The binder covers a mostly nonpolar surface of its target, made up of the chain's first strand, a helix near its far end, and a proline-rich loop that comes before that helix. The target is pimeloyl-ACP methyl ester carboxylesterase from Actinomycetes, an enzyme of biotin synthesis, and the sequence studied may be only one domain of it. The binder is a minibinder of 93 residues.

Target sequence: MAGSNGCSTAALLASTAPDRVERLLLAWPATAGDPTMDALARRGLTDRGAPPRSVDALLSGATLRGLSDAEIARLSMPVGVLPALPANPVHQRRTVEALRDLLPHAIELPGCPEPPRRDFAPHLEIFVEAVAAFAA

Starting binder sequence: SITGTMTKDGFVMDFDISDPELLKKLLRSIFTLILEAYDEVLESLSDGSTEAVVTKTGKVDGEDIEVVFSASSKKDEDGNIDIDYTIPVTVRN

Co-folded model of the target and the binder:
């Protein structure tokens, strides 16, 4: 299970080493290909001392960061996508829709706010049920 | 086992548990402990602290759970309050 920008890391692992990933759950995927969000992410990485070439590679991608839509579309393992509810500038609905278009076999799980947000608490049981069912 | 570290930027958690009923119980406990720890962190930061560390533990069917919620508050370049956090989660018996 991966959340936010961790979705890009996990999808890259699944693309490069598919035998190591039995199932891929992408929760609240962080939106790539938005100039405002990408500029904020670039600033954060640069301030933490990331080399410019590494930043360019990490911010590449139209749907997820650091991999192409073609690389996403080649994922063959079971994929689940759990949207942010409500959607927000970091976790846009268009990223979830793009993932579903690229991955016809992917299932959409019930959306919720990203923890530790307090408005996550009412969703806890639905979230736990859905994640456990997908991971089993 | 379940392992991972949550930050405000994202996380990857690896689930190595095939029993769906045990996995549900563990996930429920983990996220309950995260939410409880967050409430305590926010209370500490509201009292004027710039850093807070809250450790929560639990036990589910002989599995030991540890959640360590580390947070700091700082002003950004524009003077806005920004909270960074790191939440290592460990489940083992």
């Amino acid at each position: 299970m991966a959340g936010s920008n961790g979705c890009s890391t996990a999808a890259l692992l699944a693309s490069t080493a598919p035998d190591r990933v039995e199932r891929l759950l992408l929760a609240w995927p962080a939106t790539a290909g938005d100039p405002t969000m990408d500029a904020l992410a670039r600033r954060g990485l640069t301030d933490r001392g990331a080399p410019p070439r590494s930043v360019d590679a990490l911010l590449s991608g139209a749907t997820l960061r650091g991999l192409s839509d073609a690389e996403i579309a080649r994922l063959s393992m079971p994929v689940g996508v759990l949207p942010a509810l409500p959607a927000n500038p970091v976790h846009q609905r268009r990223t979830v829709e793009a993932l579903r278009d690229l991955l016809p076999h992917a299932i959409e799980l019930p959306g919720c706010p990203e923890p530790p947000r307090r408005d996550f608490a009412p969703h806890l049981e639905i979230f736990v049920e859905a994640v456990a069912a997908f991971a089993a | 086992s379940i392992t991972g570290t949550m930050t405000k930027d994202g996380f990857v958690m690896d689930f190595d548990i095939s029993d769906p009923e045990l996995l549900k119980k563990l996930l429920r406990s983990i996220f309950t402990l995260i939410l409880e720890a967050y409430d305590e962190v926010l209370e500490s930061l509201s009292d004027g602290s710039t850093e807070a560390v809250v450790t929560k533990t639990g036990k589910v069917d002989g599995e030991d759970i540890e959640v360590v919620f580390s947070a700091s508050s700082k002003k950004d370049e524009d003077g806005n309050i920004d909270i960074d956090y790191t939440i290592p989660v460990t489940v083992r018996n």

On the target, the strand M1 to G3 leads into S4, N5 and G6, with T9 and A10 in the helix that follows. The later helix offers F120, A121, L124, F127, V128, V131 and a run of small alanines (A132, A133, A135) that ends at A136. Its charged members are E125 and E129. P115 and P116 lie in the loop before it, beside R117 and R118.

In the starting model, strand 2 of the binder ran along the target's first strand, where F11 and M13 made backbone hydrogen bonds with G3 and M1. Helix 1 of the binder, from P20 to D39, lay against the target's later helix, and F69 and Y85 reached P116 from strands 4 and 5. All structures and outcomes described here were computed by a structure prediction model, and none has been tested in the laboratory. Each mutation was made on the best design up to that point, called the parent, and was kept only if it was predicted to improve on it.

The first variant carried F31→Q, in the middle of helix 1, and predicted affinity fell sharply. In the parent, F31 sat among P115, F120 and F127 of the target. Q31 still touched F120 and F127 and also met L124, but it lost P115. A likely reason is that a polar amide suits this aromatic, greasy pocket poorly. The parent was retained.

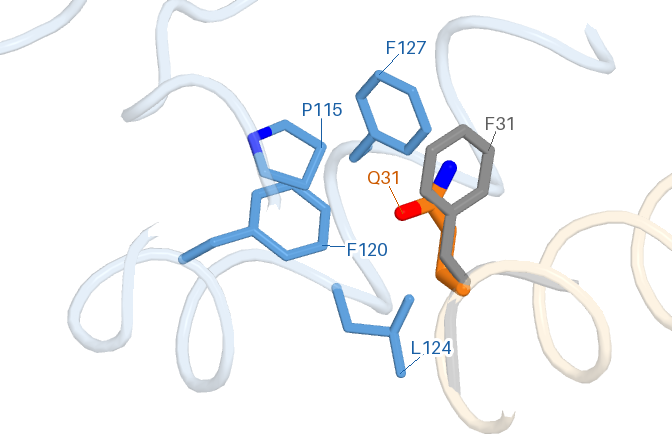
Close-up of F31→Q, with the old side chain in gray, the new one in orange, and target residues P115, F120, L124 and F127 in blue. These views use one predicted model apiece and draw its polar contacts as dashes; the discussion ignores those that don't recur across predictions.

One turn further along helix 1, L35→H left predicted affinity essentially unchanged. L35 had rested on P116, F120 and A121 of the target, and H35 kept the first two. The histidine ring may have replaced enough of the leucine's contact to balance the loss of A121. The parent stayed in place.

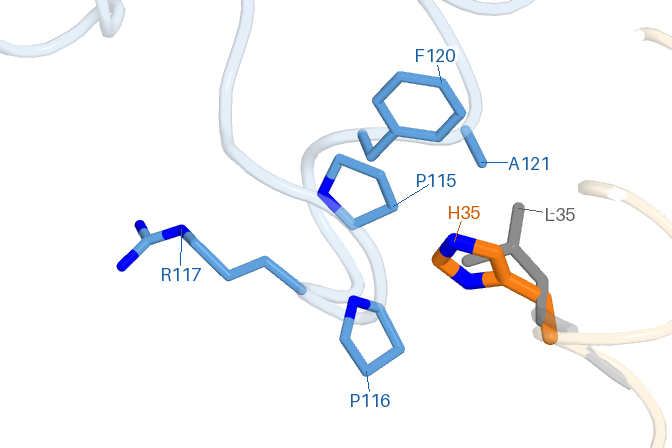
Close-up of L35→H beside target residues P115, P116, R117, F120 and A121.

At the end of helix 1, D39→E made no real difference to the calculation. D39 formed a salt bridge with R118 of the target, and E39 formed the same one. The two side chains carry the same charge, which probably explains the even result. The mutation was not carried forward.

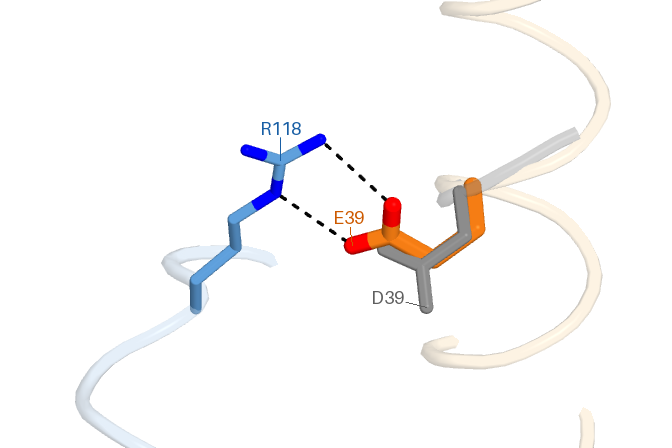
Close-up of D39→E beside target residue R118.

In strand 2, F15→M was neither favored nor disfavored by the calculation. F15 had packed against M1 and V131 of the target, whereas M15 made only slight contact with them. Meanwhile F31 of the binder reached M1, which may have made up for the weaker packing. The parent kept its phenylalanine.

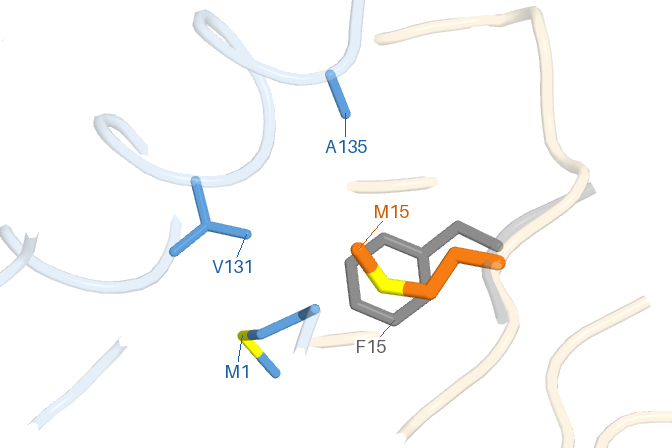
Close-up of F15→M beside target residues M1, V131 and A135.

The next variant, D39→S, returned to the end of helix 1, and predicted affinity again held level. Serine has no charge, so the salt bridge with the target's R118 disappeared and no lasting contact took its place. That pairing therefore seems to have added little to the prediction, perhaps because it lay at the edge of the interface. D39 remained.

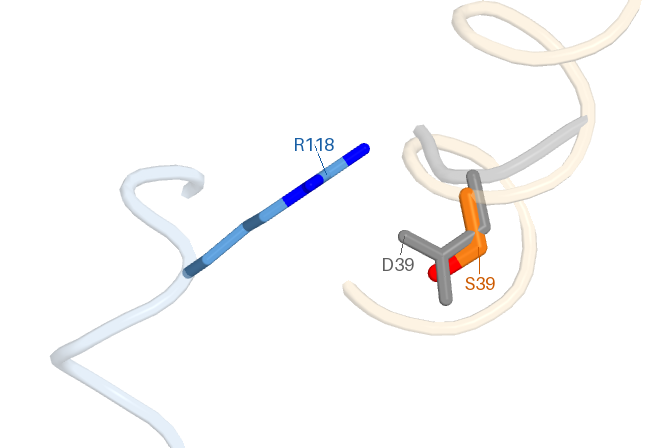
Close-up of D39→S beside target residue R118.

At the start of helix 1, P20→E was favored by the calculation, and predicted affinity rose clearly. P20 had touched only A136 at the end of the target, while E20 lay against A132, A133 and A136. Its neighbors on the binder gained as well, F15 meeting A135 and L23 meeting both A135 and A136. The broader contact with the alanines probably contributed. This variant became the new parent, with E20 carried forward.

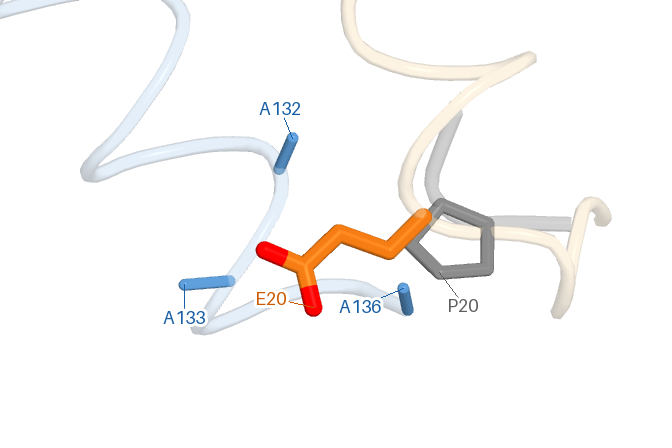
Close-up of P20→E beside target residues A132, A133 and A136.

The same position was then changed by E20→M, and predicted affinity fell. M20 still packed on the target's alanines, at A132, A135 and A136, and K24 of the binder formed a salt bridge with E129. However, F15 lost A135, and L23 lost both A135 and A136. Contact by residue 20 alone thus does not account for the preference for glutamate, and the support it gave to F15 and L23 may matter more. E20 was kept.

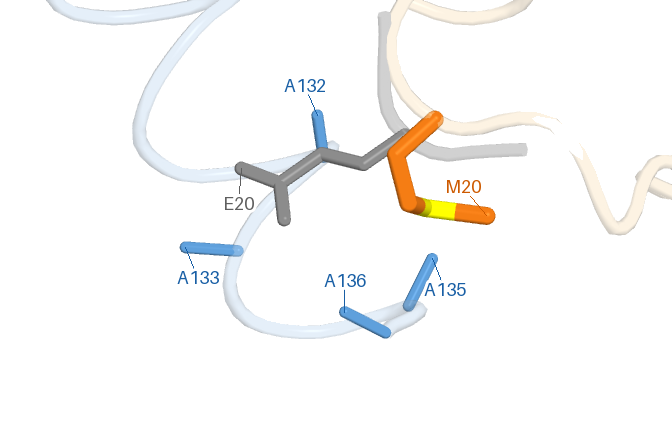
Close-up of E20→M beside target residues A132, A133, A135 and A136.

Near the beginning of strand 2, G10→S brought no meaningful change. G10 had only grazed the target from G3 to G6. S10 packed on N5, and its side chain hydrogen-bonded to the backbone of G6, but V12 of the binder lost T9. The new polar contact may have been offset by that loss. The parent was unchanged.

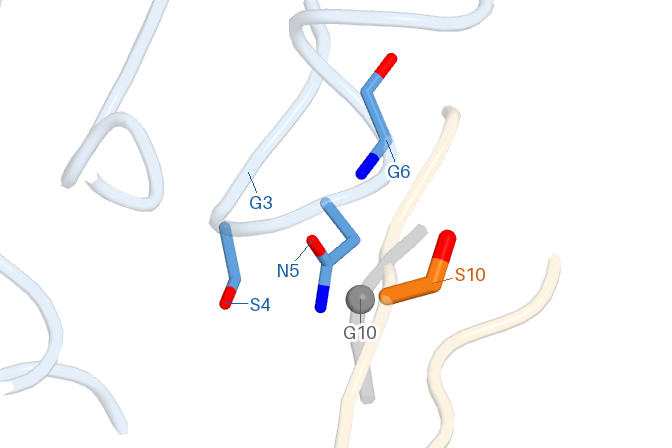
Close-up of G10→S beside target residues G3, S4, N5 and G6.

In the first part of helix 1, L23→S was disfavored by the calculation. L23 had covered A132, A135 and A136 of the target, and S23 kept only A132. F15 of the binder also came away from M1 and V131. The small, polar serine probably left too little nonpolar cover over the alanines. L23 stayed.

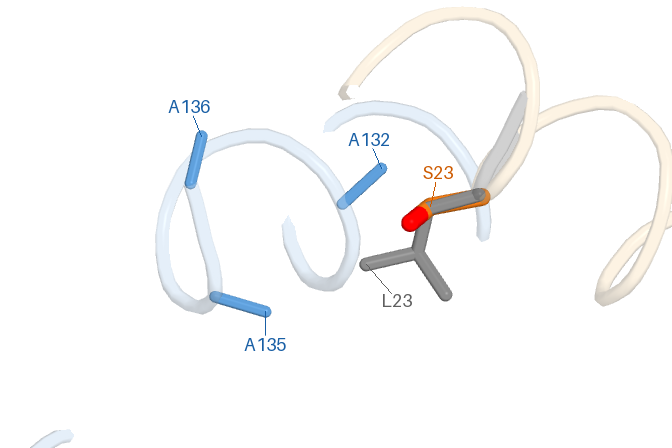
Close-up of L23→S beside target residues A132, A135 and A136.

D39→E was tested again, now in the parent carrying E20, and predicted affinity was once more unaltered. In this parent D39 barely met R118 of the target, and the longer E39 restored a salt bridge. That the restored bridge brought no gain agrees with the earlier serine result. The aspartate was retained.

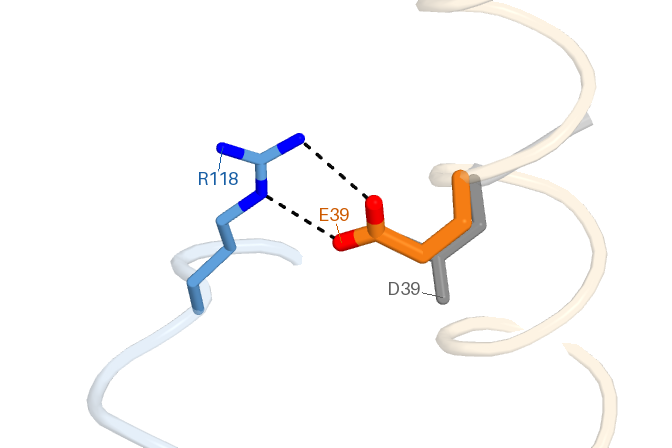
Close-up of D39→E, in the parent carrying E20, beside target residue R118.

In the loop before strand 2, D9→E came out level with the parent. The backbone hydrogen bonds from D9 to S4 and N5 of the target survived in E9, but the salt bridge with R48 was lost. The backbone pairing, which does not depend on the side chain, may be what counts most here. D9 remained in the parent.

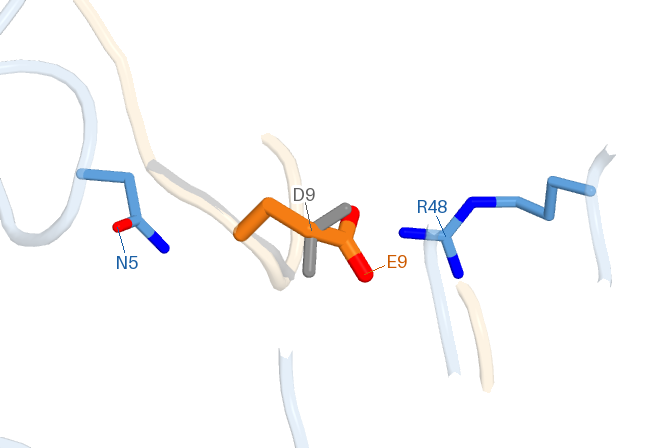
Close-up of D9→E beside target residues N5 and R48.

The next variant cut a side chain short with L35→A, and the calculation showed no clear preference. L35 had packed on P116, F120 and A121 of the target, and A35 made no steady contact. Since histidine had also been tolerated, the position appears undemanding, though the contacts do not show why so much packing could be lost without a penalty. The leucine was kept.

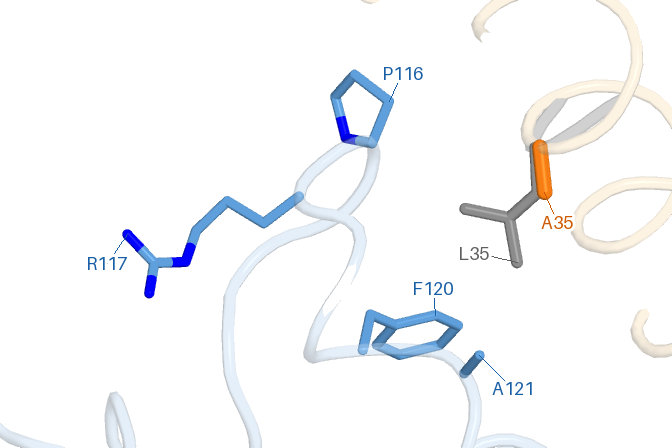
Close-up of L35→A beside target residues P116, R117, F120 and A121.

Back in the loop, D9→H also left predicted affinity where it was. H9 lost the salt bridge with the target's R48 and the hydrogen bond to S4, but kept its backbone bonds with N5. As with glutamate, the retained backbone pairing may explain the tolerance. The parent did not change.

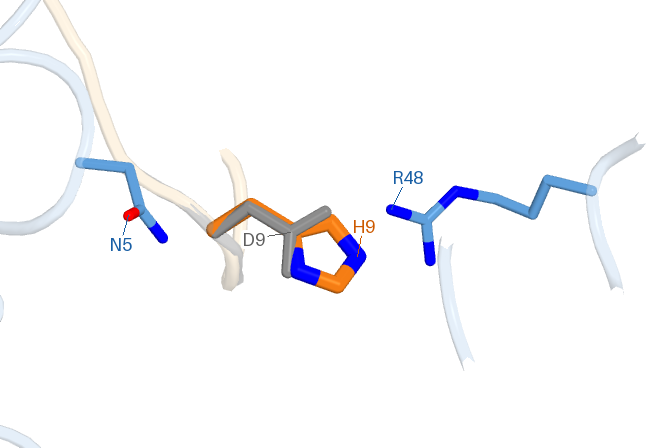
Close-up of D9→H beside target residues N5 and R48.

In the middle of helix 1, R28→F had no appreciable effect on predicted affinity. R28 had paired with E125 of the target and packed on V128. F28 gave up the charge pairing and packed on L124 and V128 instead. Nonpolar contact may have substituted for the salt bridge. R28 was retained.

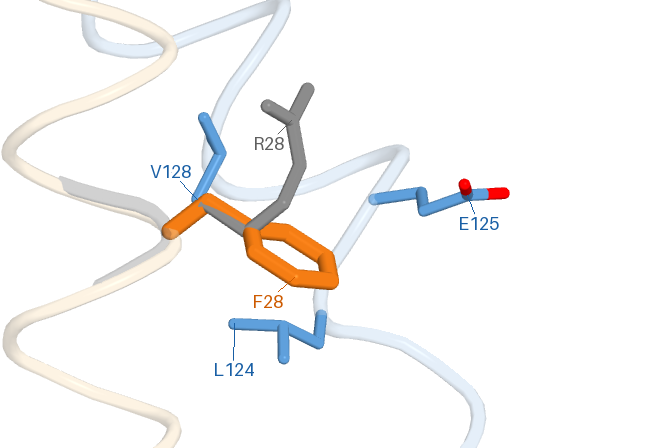
Close-up of R28→F beside target residues L124, E125 and V128.

In strand 4, F69→A was likewise neutral in the calculation. F69 had packed on P116 of the target, and A69 made no steady contact. Other binder residues, Y38 and Y85 among them, also met P116, so this ring may have been redundant. The phenylalanine stayed in the parent.

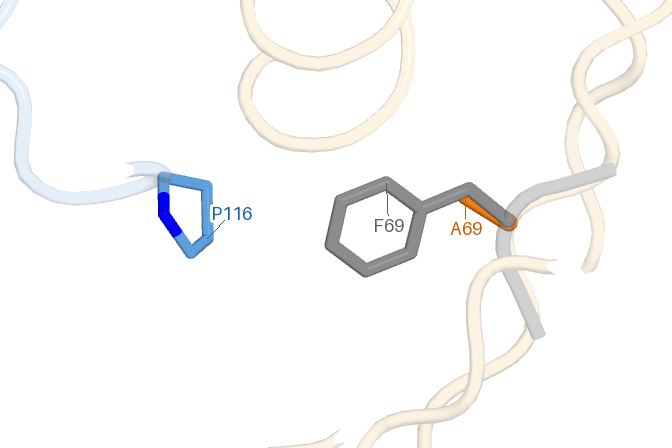
Close-up of F69→A beside target residue P116.

In strand 2, V12→L gave a predicted affinity close to the parent's. V12 had touched G6 and T9 of the target, while L12 met A2, G6 and A10. One nonpolar side chain had replaced another, and the exchange of contacts was probably about even. Valine was kept.

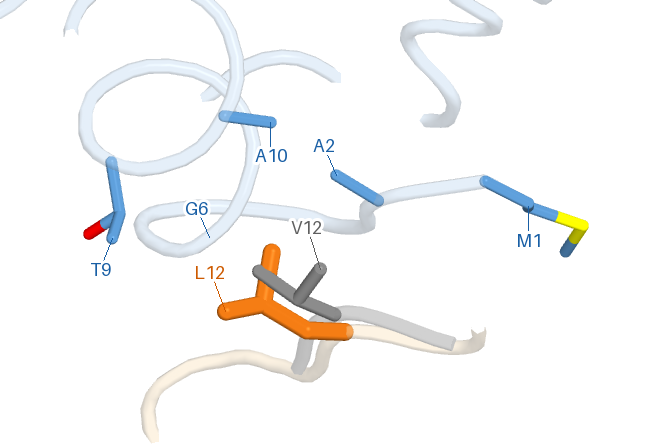
Close-up of V12→L beside target residues M1, A2, G6, T9 and A10.

At the end of helix 1, D39→P was favored by the calculation, with a clear rise in predicted affinity. D39 had barely met R118 of the target, and P39 made no steady contact at all. The only contact gained was distant, between V12 of the binder and A10. The contacts do not explain the improvement. An effect of proline on the binder's own backbone is possible, but nothing here demonstrates it. This variant became the parent, carrying both E20 and P39.

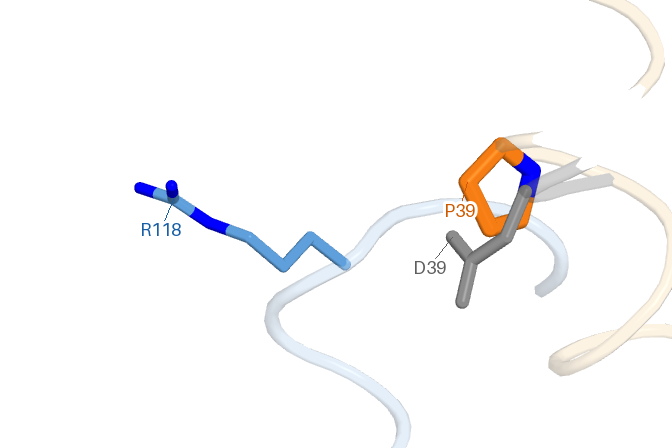
Close-up of D39→P beside target residue R118.

In strand 5, Y85→R was strongly disfavored by the calculation. Both Y85 and R85 packed on P116 of the target, so the loss was not one of contact there, although V12 of the binder did lose A10. A charged chain is probably a poor replacement for an aromatic ring against proline. The parent kept Y85.

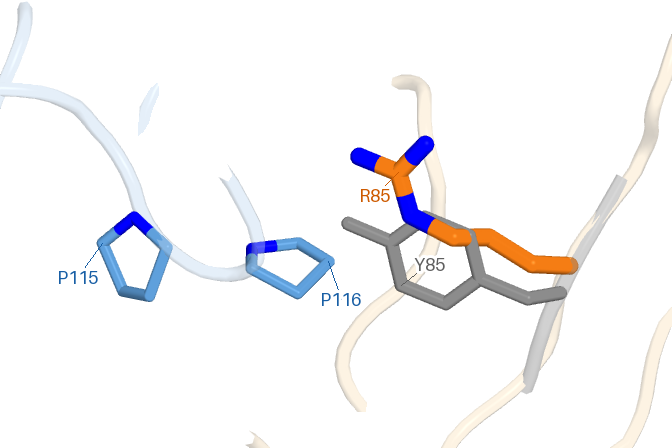
Close-up of Y85→R beside target residues P115 and P116.

The best design overall was therefore the parent with P20→E and D39→P, whose predicted affinity was far above that of the starting binder.

Final binder sequence: SITGTMTKDGFVMDFDISDEELLKKLLRSIFTLILEAYPEVLESLSDGSTEAVVTKTGKVDGEDIEVVFSASSKKDEDGNIDIDYTIPVTVRN

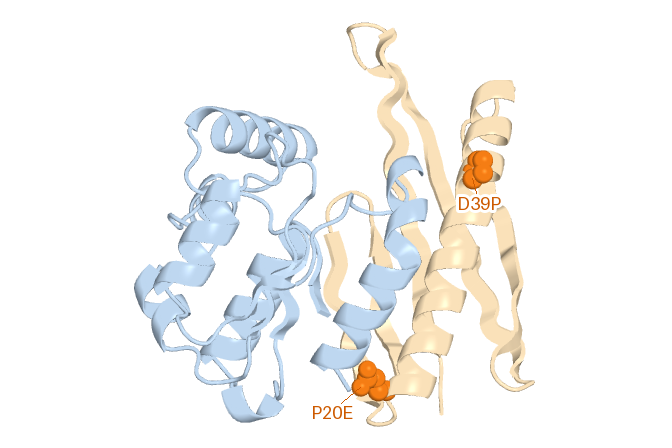
The whole final complex, with the target in pale blue, the binder in pale orange, and the side chains that differ from the start shown as orange spheres.

Taken together, the predictions favor a binder that keeps nonpolar cover over the target's later helix. An aromatic residue at position 31, set among P115, F120 and F127, appears most important, and a polar amide there should be avoided. Position 23 calls for a nonpolar side chain of leucine's size over A132, A135 and A136, not a small polar one. Position 85 favors an aromatic ring on P116 over a charged chain. At position 20, glutamate was preferred to both proline and methionine, perhaps through the packing of its neighbors.

Proline was the only replacement at position 39 to bring a gain, for reasons the contacts leave open, while the salt bridge to R118 seemed to add little. The backbone pairing of strand 2 with M1, G3 and N5 persisted in the final model, but no mutation tested it directly. Positions 9, 10, 12, 15, 28, 35 and 69 tolerated the few changes tried, so they look like the freer places to vary, one at a time. Whether they would tolerate several changes together was not examined.